# Side-chain substitutions in a minibinder for a bacterial protein

The target is a bacterial carboxypeptidase regulatory-like domain-containing protein.

Target sequence: MERLITLICIVSLLFSCEKGTGTFVIKGKISDQTFQTGLEGAVISIYKVPIGTSDELFVESLTLPANGTYEFSVPREKMERYILRVDKPLYFPIEKNLYYSELSIEKDNLCDLGTKAMSWAKIHFKNNNPVPMDHFRYIKQEGLAACLSCCPSTTQNFYGSLDTTFYCVNNGNTTYSIYYWEMNTNNSGLKTTNTTAFDTTLIEVIY

Starting binder sequence: NSEKVRSMLEELMKNAKTPQEKLAVRTQMKMLEKIEKMYKDGIITPGMYEMYLKQLIRMLEALGEPMSQ

Backbone model:
Amino acid sequence: MERLITLICIVSLLFSCEKGTGTFVIKGKISDQTFQTGLEGAVISIYKVPIGTSDELFVESLTLPANGTYEFSVPREKMERYILRVDKPLYFPIEKNLYYSELSIEKDNLCDLGTKAMSWAKIHFKNNNPVPMDHFRYIKQEGLAACLSCCPSTTQNFYGSLDTTFYCVNNGNTTYSIYYWEMNTNNSGLKTTNTTAFDTTLIEVIY
Amino acid sequence: NSEKVRSMLEELMKNAKTPQEKLAVRTQMKMLEKIEKMYKDGIITPGMYEMYLKQLIRMLEALGEPMSQ
Repeated sequence: MERLITLICIVSLLFSCEKGTGTFVIKGKISDQTFQTGLEGAVISIYKVPIGTSDELFVESLTLPANGTYEFSVPREKMERYILRVDKPLYFPIEKNLYYSELSIEKDNLCDLGTKAMSWAKIHFKNNNPVPMDHFRYIKQEGLAACLSCCPSTTQNFYGSLDTTFYCVNNGNTTYSIYYWEMNTNNSGLKTTNTTAFDTTLIEVIY
Repeated sequence: NSEKVRSMLEELMKNAKTPQEKLAVRTQMKMLEKIEKMYKDGIITPGMYEMYLKQLIRMLEALGEPMSQ
């Protein structure tokens, strides 16, 4: 009796081990946050990263429909993580780590993500009648920040002669604004624009 | 680099069989040209240029994949 019960329990554990593989279902909606739609036409891809490596192994991809919904069914493998990437030209790319310990075979793994279209503020500064002691300053008041490609959020200084143009990335169809002031003068102001998605929009200060 | 992206586009165009596939490849060719011009014109930084090229590579890898959905 006891040995038969013990054998049945051992066999049951072996069946559980054999069924321990299973499938991760990863699904959700990818939103276009600029136009308030699904991110139609983007490519969403899933990669796996083996424990102890930096290798990113491609698993599967699909092109998003108009509603932005996706579903991946991938064999469960003990990985450090899986990676979702969403790519659409002129949109900020999405990268989401899905660590193995966060995934379940018992329920769908829901992952809703969103991104925005890119735009640029085209900044033009020109000193019309420069003298060497001129000191022009500006600071970004509104606009995309905290990224490697973002223009600085700190006060910027220019001396003497100036005629320069540079570009600052921003979220599409959002505000970009700067406050400028010329030292030792009453010349100061706020320049504000809405940077049109996929395009450059001029902010100009001629002083 | 943009040379790798061009090579992938040329291979995909040779293998494209339907008008939809050819249109998809031509669309990515035009996007590469736009991104290259934006970089040459100073609109995007070298870091952003590299990011865009990596995006294109991932999208082109997906275009070369058999339909799975």

All structures and binding effects here are model predictions, so experiments might tell a different story.

Trial 1. Against the target, Ile43 to Leu, Ile44 to Leu and Gln55 to Arg make for a much worse predicted binder. In the starting design, the binder's loop residues Ile43 and Ile44 rest on target Trp120, with Ile43 also reaching Tyr167 and Thr200. Gln55, in binder helix 3, lies against target Asp87 and Pro93. The variant cannot be placed reliably on the target, so we can't tell whether the reshaped loop or the long, charged arginine is responsible. The starting design remains the parent, the best design so far and the base for further substitutions.

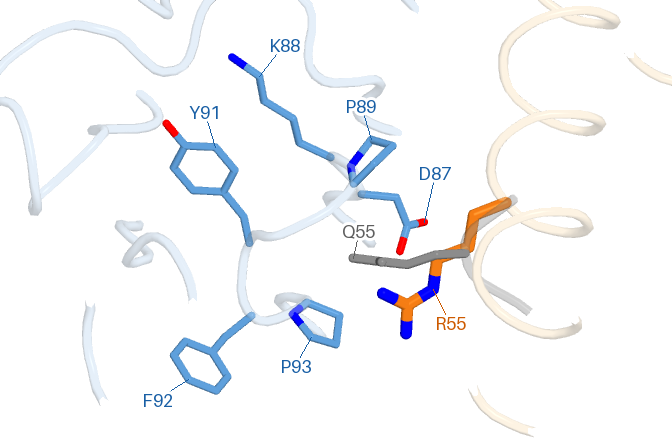
Gln55 to Arg near target Asp87, Pro89 and Pro93, with the old side chain in gray, the new one in orange and target residues in blue. Each close-up shows one of several predicted models, with close polar atoms joined by dashes; the text follows the consensus of the predictions, so the two can differ.

Trial 2. With Thr27 to Ile, Tyr52 to Leu and Gln55 to Ile, predicted binding improves. In helix 3, Leu52 keeps the tyrosine's contacts with target Leu90 and Met118. Ile55 holds on to target Asp87 and Pro93 and adds Lys88 and Pro89. A branched hydrocarbon plausibly suits this proline-rich loop better than a polar amide, though the substitutions aren't tested separately. Position 27, in helix 2, makes no consistent contact either way, and the binder's Met48 loses touch with target Ser149. All three substitutions carry forward.

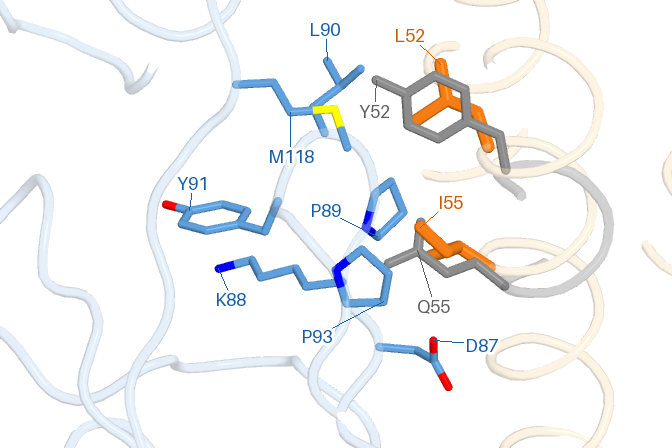
Gln55 to Ile and Tyr52 to Leu, beside target Asp87, Pro89, Leu90, Pro93 and Met118.

Trial 3. For Asn1 to Met and Pro66 to Lys, the model predicts improved binding. Neither position touches the target consistently, before or after, and the binder's Lys34 loses a hydrogen bond to the backbone of target Phe198, so the contacts don't explain the gain. Proline lacks the backbone NH that helices use for hydrogen bonding, and removing it may steady the end of helix 3. This variant becomes the parent.

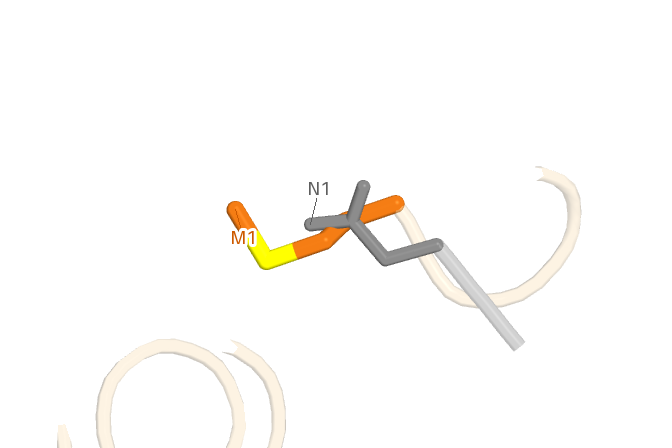
Asn1 to Met, with no target residue near enough to draw.

Trial 4. Evaluated together, Met31 to Leu and Met59 to Ala hurt predicted binding badly. Leu31, in helix 2, still meets target Pro89 and Leu90, as the methionine did. In helix 3, Met59 lay against target Val43 and Pro89, whereas the short alanine only grazes Val43. That could leave a gap in this pose, but the branched leucine may also fit less well than a flexible methionine. Neither substitution is kept.

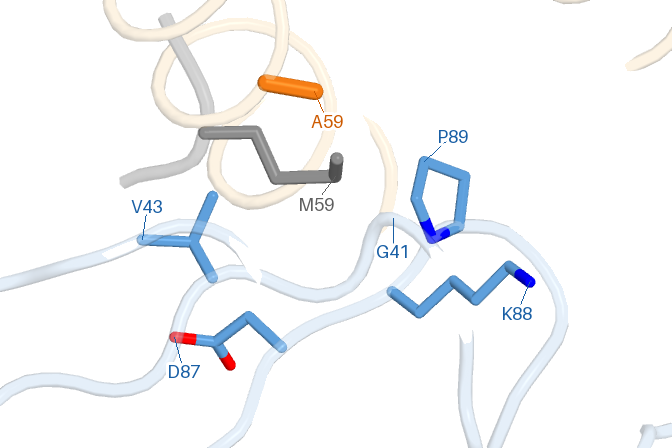
Met59 to Ala, near target Val43, Asp87 and Pro89.

Trial 5. Met38 to Gln, Ile43 to Lys and Met51 to Arg yield a binder predicted to be far looser. In the parent, Met38 of helix 2 and Ile43 both lean on target Trp120, Ile43 also meets Tyr167 and Thr200, and Met51 of helix 3 covers target Pro93. The model finds no convincing pose for the variant. Each substitution puts a polar or charged group where a greasy one met a ring, and such groups are probably costly to shield from water. The parent stays.

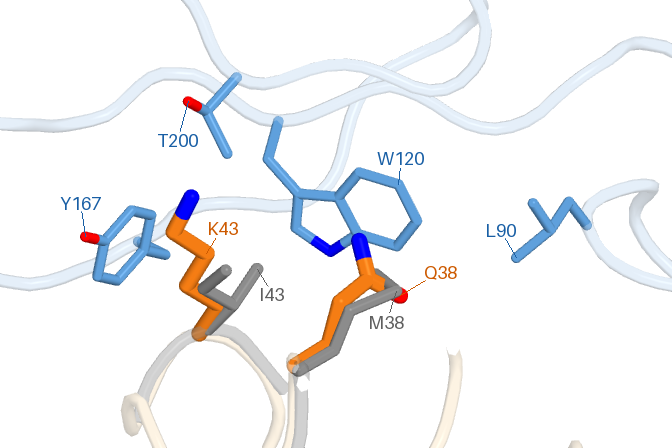
Ile43 to Lys and Met38 to Gln, overlaid on the parent's pose near target Leu90, Trp120, Tyr167 and Thr200.

Trial 6. The outcome of Ala24 to Ser, Asp41 to Lys and Glu65 to Gln is no real change in predicted binding. Position 24, in helix 2, has no lasting target contact as either residue. Position 41, in the same helix, only brushes target Tyr167 whichever charge it carries. Gln65, in helix 3, picks up a contact with target Phe58, with no evident net benefit. These positions seem peripheral in this pose, and the parent is retained.

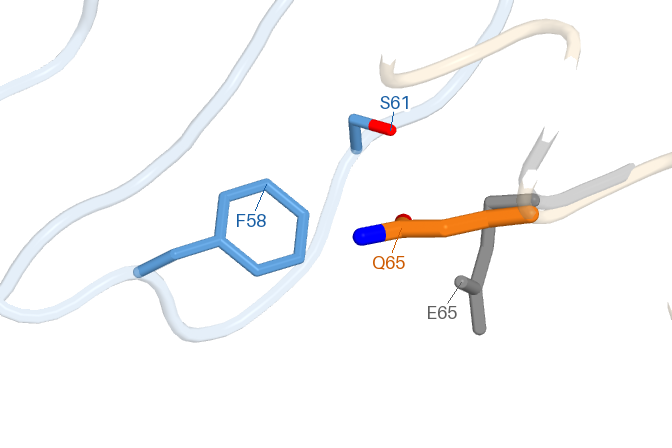
Glu65 to Gln, next to target Phe58 and Ser61.

Trial 7. Ala24 to Ser, Thr45 to Pro and Met59 to Ala make for a much better predicted binder. The binder shifts on the target, and Ser24 now hydrogen-bonds to target Thr63. In the binder's loop, Pro45 trades the threonine's hydrogen bond to target Ser149 for packing against Trp120 and Tyr167, aromatic rings of the kind proline often nestles against. Ala59 gives up target Pro89 but sits against Val43.

The shift rearranges other contacts too. The binder's Ile27 and Gln28 reach target Gly41, Met31 swaps target Leu90 for Lys88, and Met38 and Ile43 leave target Trp120. Ser24 and Ala59 each appeared earlier in variants that brought no gain, so their value may depend on the new pose, and Pro45 is never tested alone. All three enter the parent.

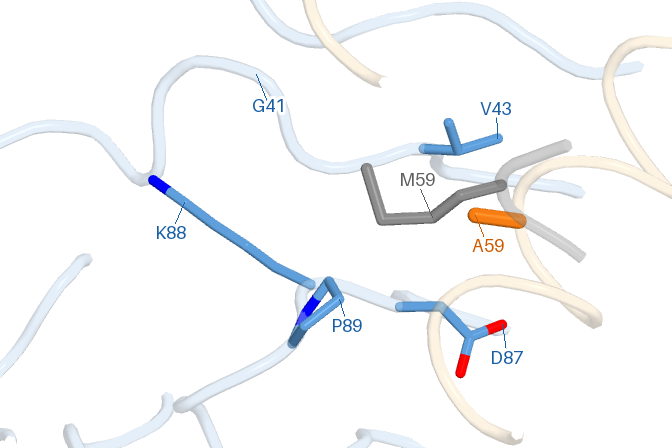
Met59 to Ala, with target Gly41, Val43, Asp87 and Pro89.

Trial 8. With Leu52 to Trp and Glu65 to Ser, predicted binding weakens. Trp52 retains target Leu90 and Met118 and adds Trp120, while position 65 touches target Phe58 as either residue. The binder's Ile35 moves from target Pro89 to Leu90, which hints that the bulky indole nudges its neighbors out of place. Reaching more of the target need not mean fitting it better. The parent keeps Leu52 and Glu65.

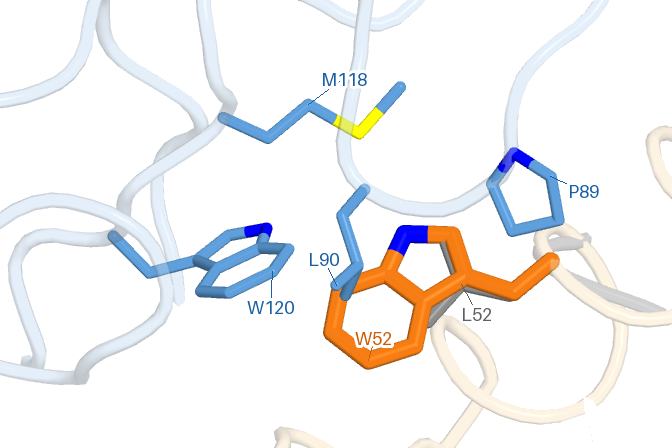
Leu52 to Trp, among target Pro89, Leu90, Met118 and Trp120.

Trial 9. For Met31 to Tyr and Ala59 to Trp, the model predicts severely impaired binding. The parent's Met31 lies along target Lys88 and Pro89, and Ala59 sits directly against target Val43. No dependable pose emerges with the two aromatics in place. Crowding is a likely cause, especially where a tryptophan must occupy the room of a methyl group. Both substitutions are dropped.

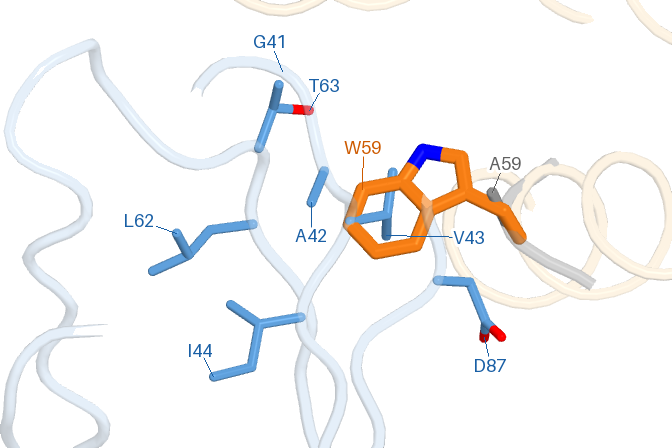
Ala59 to Trp, overlaid on the parent's pose near target Gly41, Val43, Thr63 and Asp87.

Trial 10. Taken together, Met31 to Lys, Pro46 to Glu and Lys66 to Arg hurt predicted binding greatly. In the parent, the loop's Pro46 rests on target Tyr167, and Lys66 now lies against target Phe58 and forms a salt bridge with Glu60. The variant's placement is too uncertain to read contacts from. Arginine could in principle keep that salt bridge, so suspicion falls more on the other two changes, which replace nonpolar packing with charge. Lys31 would also bring a like charge close to target Lys88. The parent is unchanged.

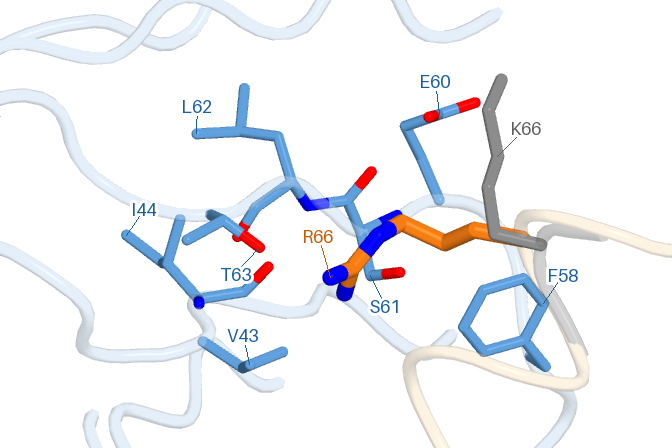
Lys66 to Arg, overlaid on the parent's pose near target Phe58, Glu60 and Ser61.

Trial 11. Met31 to Ile and Lys66 to Leu yield a much looser binder in the model. Ile31 keeps target Pro89 but no longer reaches Lys88. Leu66 cannot form the salt bridge with target Glu60 and only skims that residue, Phe58 and Ser61. The binder's Gln69 also loses target Phe58, and a new contact between binder Ile44 and target Trp120 doesn't compensate. Both the reach of methionine and the charge of lysine may matter, and both residues stay.

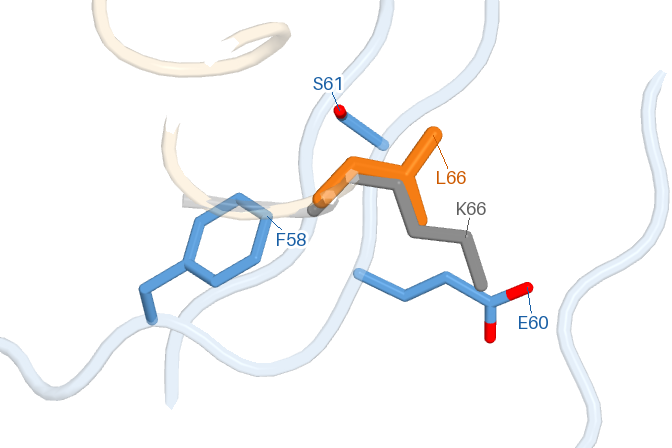
Lys66 to Leu, facing target Phe58, Glu60 and Ser61.

Trial 12. The outcome of Ser24 to Phe, Ile43 to Val and Met48 to Phe is essentially unchanged predicted binding. Phe24 replaces the hydrogen bond to target Thr63 with packing on the same residue. Val43 does what the isoleucine does in this pose, touching target Asp199 and hydrogen-bonding to Thr200 through its backbone. Phe48, in helix 3, keeps target Trp120 and adds Val169. Meanwhile, the binder's Leu63 loses target Val43, and Lys66 and Gln69 lose target Phe58. The gains and losses may cancel, and the parent stands.

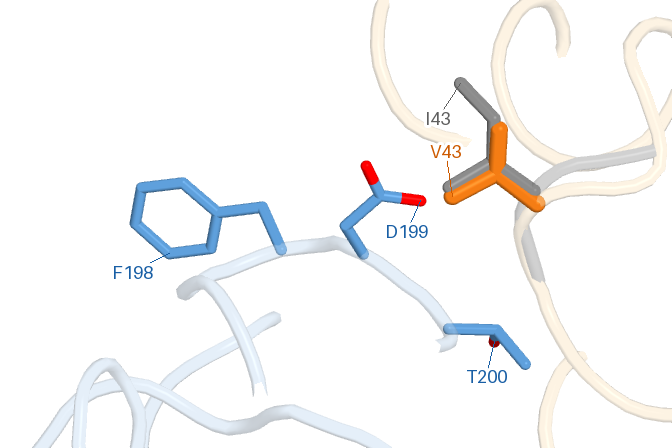
Ile43 to Val, alongside target Phe198, Asp199 and Thr200.

Trial 13. Gln28 to Met, Lys34 to Phe and Pro45 to Ala make for a far worse predicted binder. In the parent's helix 2, Gln28 hydrogen-bonds to the backbone of target Gly41, and Lys34 lies against target Leu90. The model cannot settle the variant on the target. Methionine can't reproduce the amide's hydrogen bond, phenylalanine is wider than lysine, and alanine lacks the ring that met target Trp120 and Tyr167. Any of these could contribute, and none is adopted.

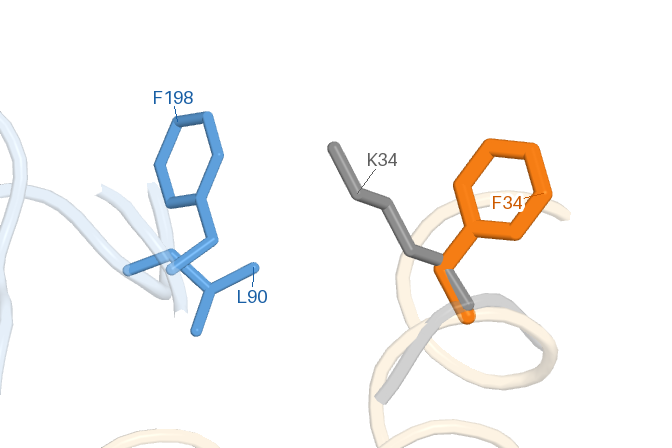
Lys34 to Phe, overlaid on the parent's pose near target Leu90 and Phe198.

Trial 14. With Met31 to Tyr, Met38 to Trp and Ile43 to Thr, predicted binding weakens sharply. Tyr31 keeps target Lys88 and Pro89, and both touches Gly41 and hydrogen-bonds to its backbone. Trp38 meets target Leu90 and Phe198, as Met38 did. Thr43 preserves the contacts with target Asp199 and Thr200 and adds a backbone-to-backbone hydrogen bond with Thr200. Only binder Lys34's contact with target Leu90 disappears, so the contacts hardly explain a drop this large. Strain from two big rings in helix 2 is one possibility. The variant is set aside.

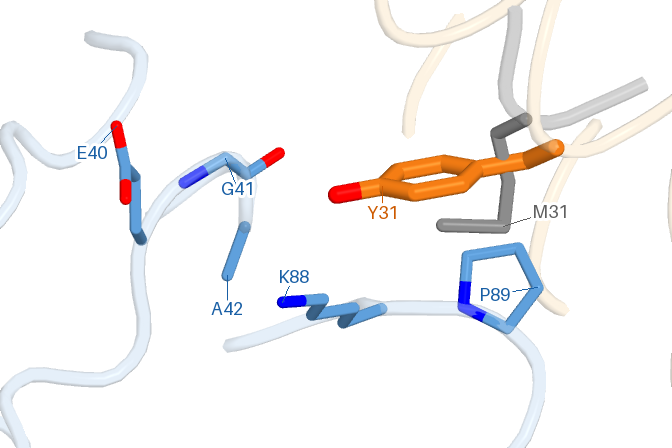
Met31 to Tyr, near target Gly41, Lys88 and Pro89.

Trial 15. For Arg58 to Asp and Leu63 to Arg, the model predicts greatly impaired binding. Both sit in helix 3, where the parent's Arg58 forms a salt bridge with target Asp87 and Leu63 covers target Val43. The variant has no trustworthy pose. Asp58 would presumably turn attraction into repulsion, while Arg63 would put charge against a nonpolar side chain. Neither carries forward.

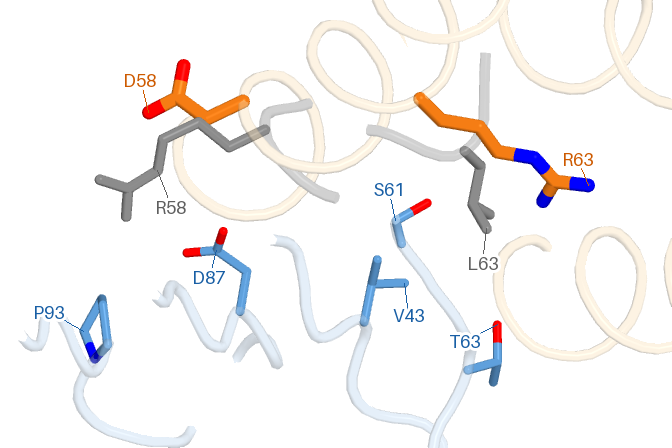
Leu63 to Arg and Arg58 to Asp, overlaid on the parent's pose near target Val43, Thr63 and Asp87.

Trial 16. In combination, Leu52 to Phe, Ala59 to Gly and Ala62 to Pro hurt predicted binding badly. Phe52 adds target Trp120 to Leu90 and Met118, much as tryptophan did. Gly59, lacking a side chain, makes only glancing contact with target Val43 and Asp87. Pro62 keeps the backbone hydrogen bond to target Ser61 and gains Ser45 and Phe58. The binder's Met31 gains target Gly41, while Gln69 loses target Phe58. Glycine and proline both tend to destabilize helices, so a disturbed helix 3 may outweigh the added contacts. The parent is kept.

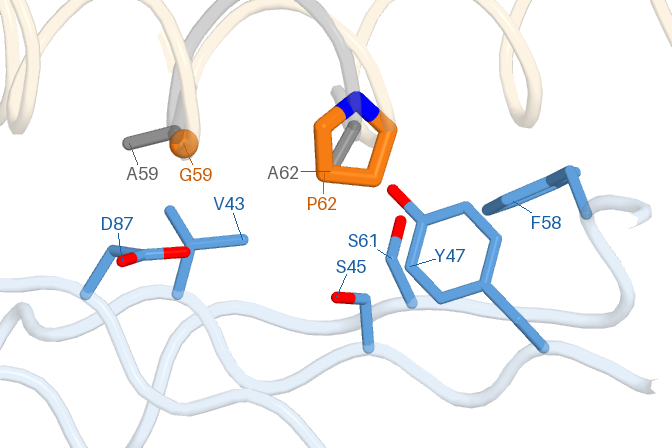
Ala62 to Pro and Ala59 to Gly, near target Val43, Ser45, Phe58, Ser61 and Asp87.

The best design overall comes from trial 7. It has a confidently modelled interface and is predicted to bind far better than the start. It carries Asn1 to Met, Ala24 to Ser, Thr27 to Ile, Thr45 to Pro, Tyr52 to Leu, Gln55 to Ile, Met59 to Ala and Pro66 to Lys.

Final binder sequence: MSEKVRSMLEELMKNAKTPQEKLSVRIQMKMLEKIEKMYKDGIIPPGMYEMLLKILIRALEALGEKMSQ

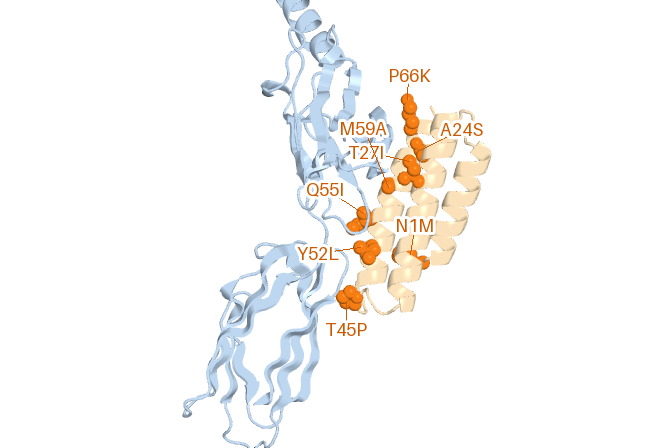
The final complex, with the target in pale blue, the binder in pale orange and side chains that differ from the start as orange spheres.

What does this target want? Every trial combines substitutions, so individual preferences are inferences, but the predictions favor nonpolar, mostly aliphatic side chains around the target's Lys88, Pro89 and Leu90. The binder supplies these with Met31, Ile35, Met38, Leu52, Ile55 and Leu56, and every variant that replaces Met31 fares much worse. They also favor binder Pro45, Pro46 and Met48 over the target's Trp120 and Tyr167, and a small Ala59 with a nonpolar Leu63 against target Val43.

Around that core, the favored design pairs binder Arg58 with target Asp87 and binder Lys66 with target Glu60, and uses Gln28 to hydrogen-bond to the backbone of target Gly41. Binder positions 24, 48 and 65 appear more forgiving, and position 43 accepts valine as well as isoleucine. The predictions argue against large aromatics at binder positions 31, 52 and 59, charges on the nonpolar patches, removing the salt bridges, and glycine or proline within helix 3.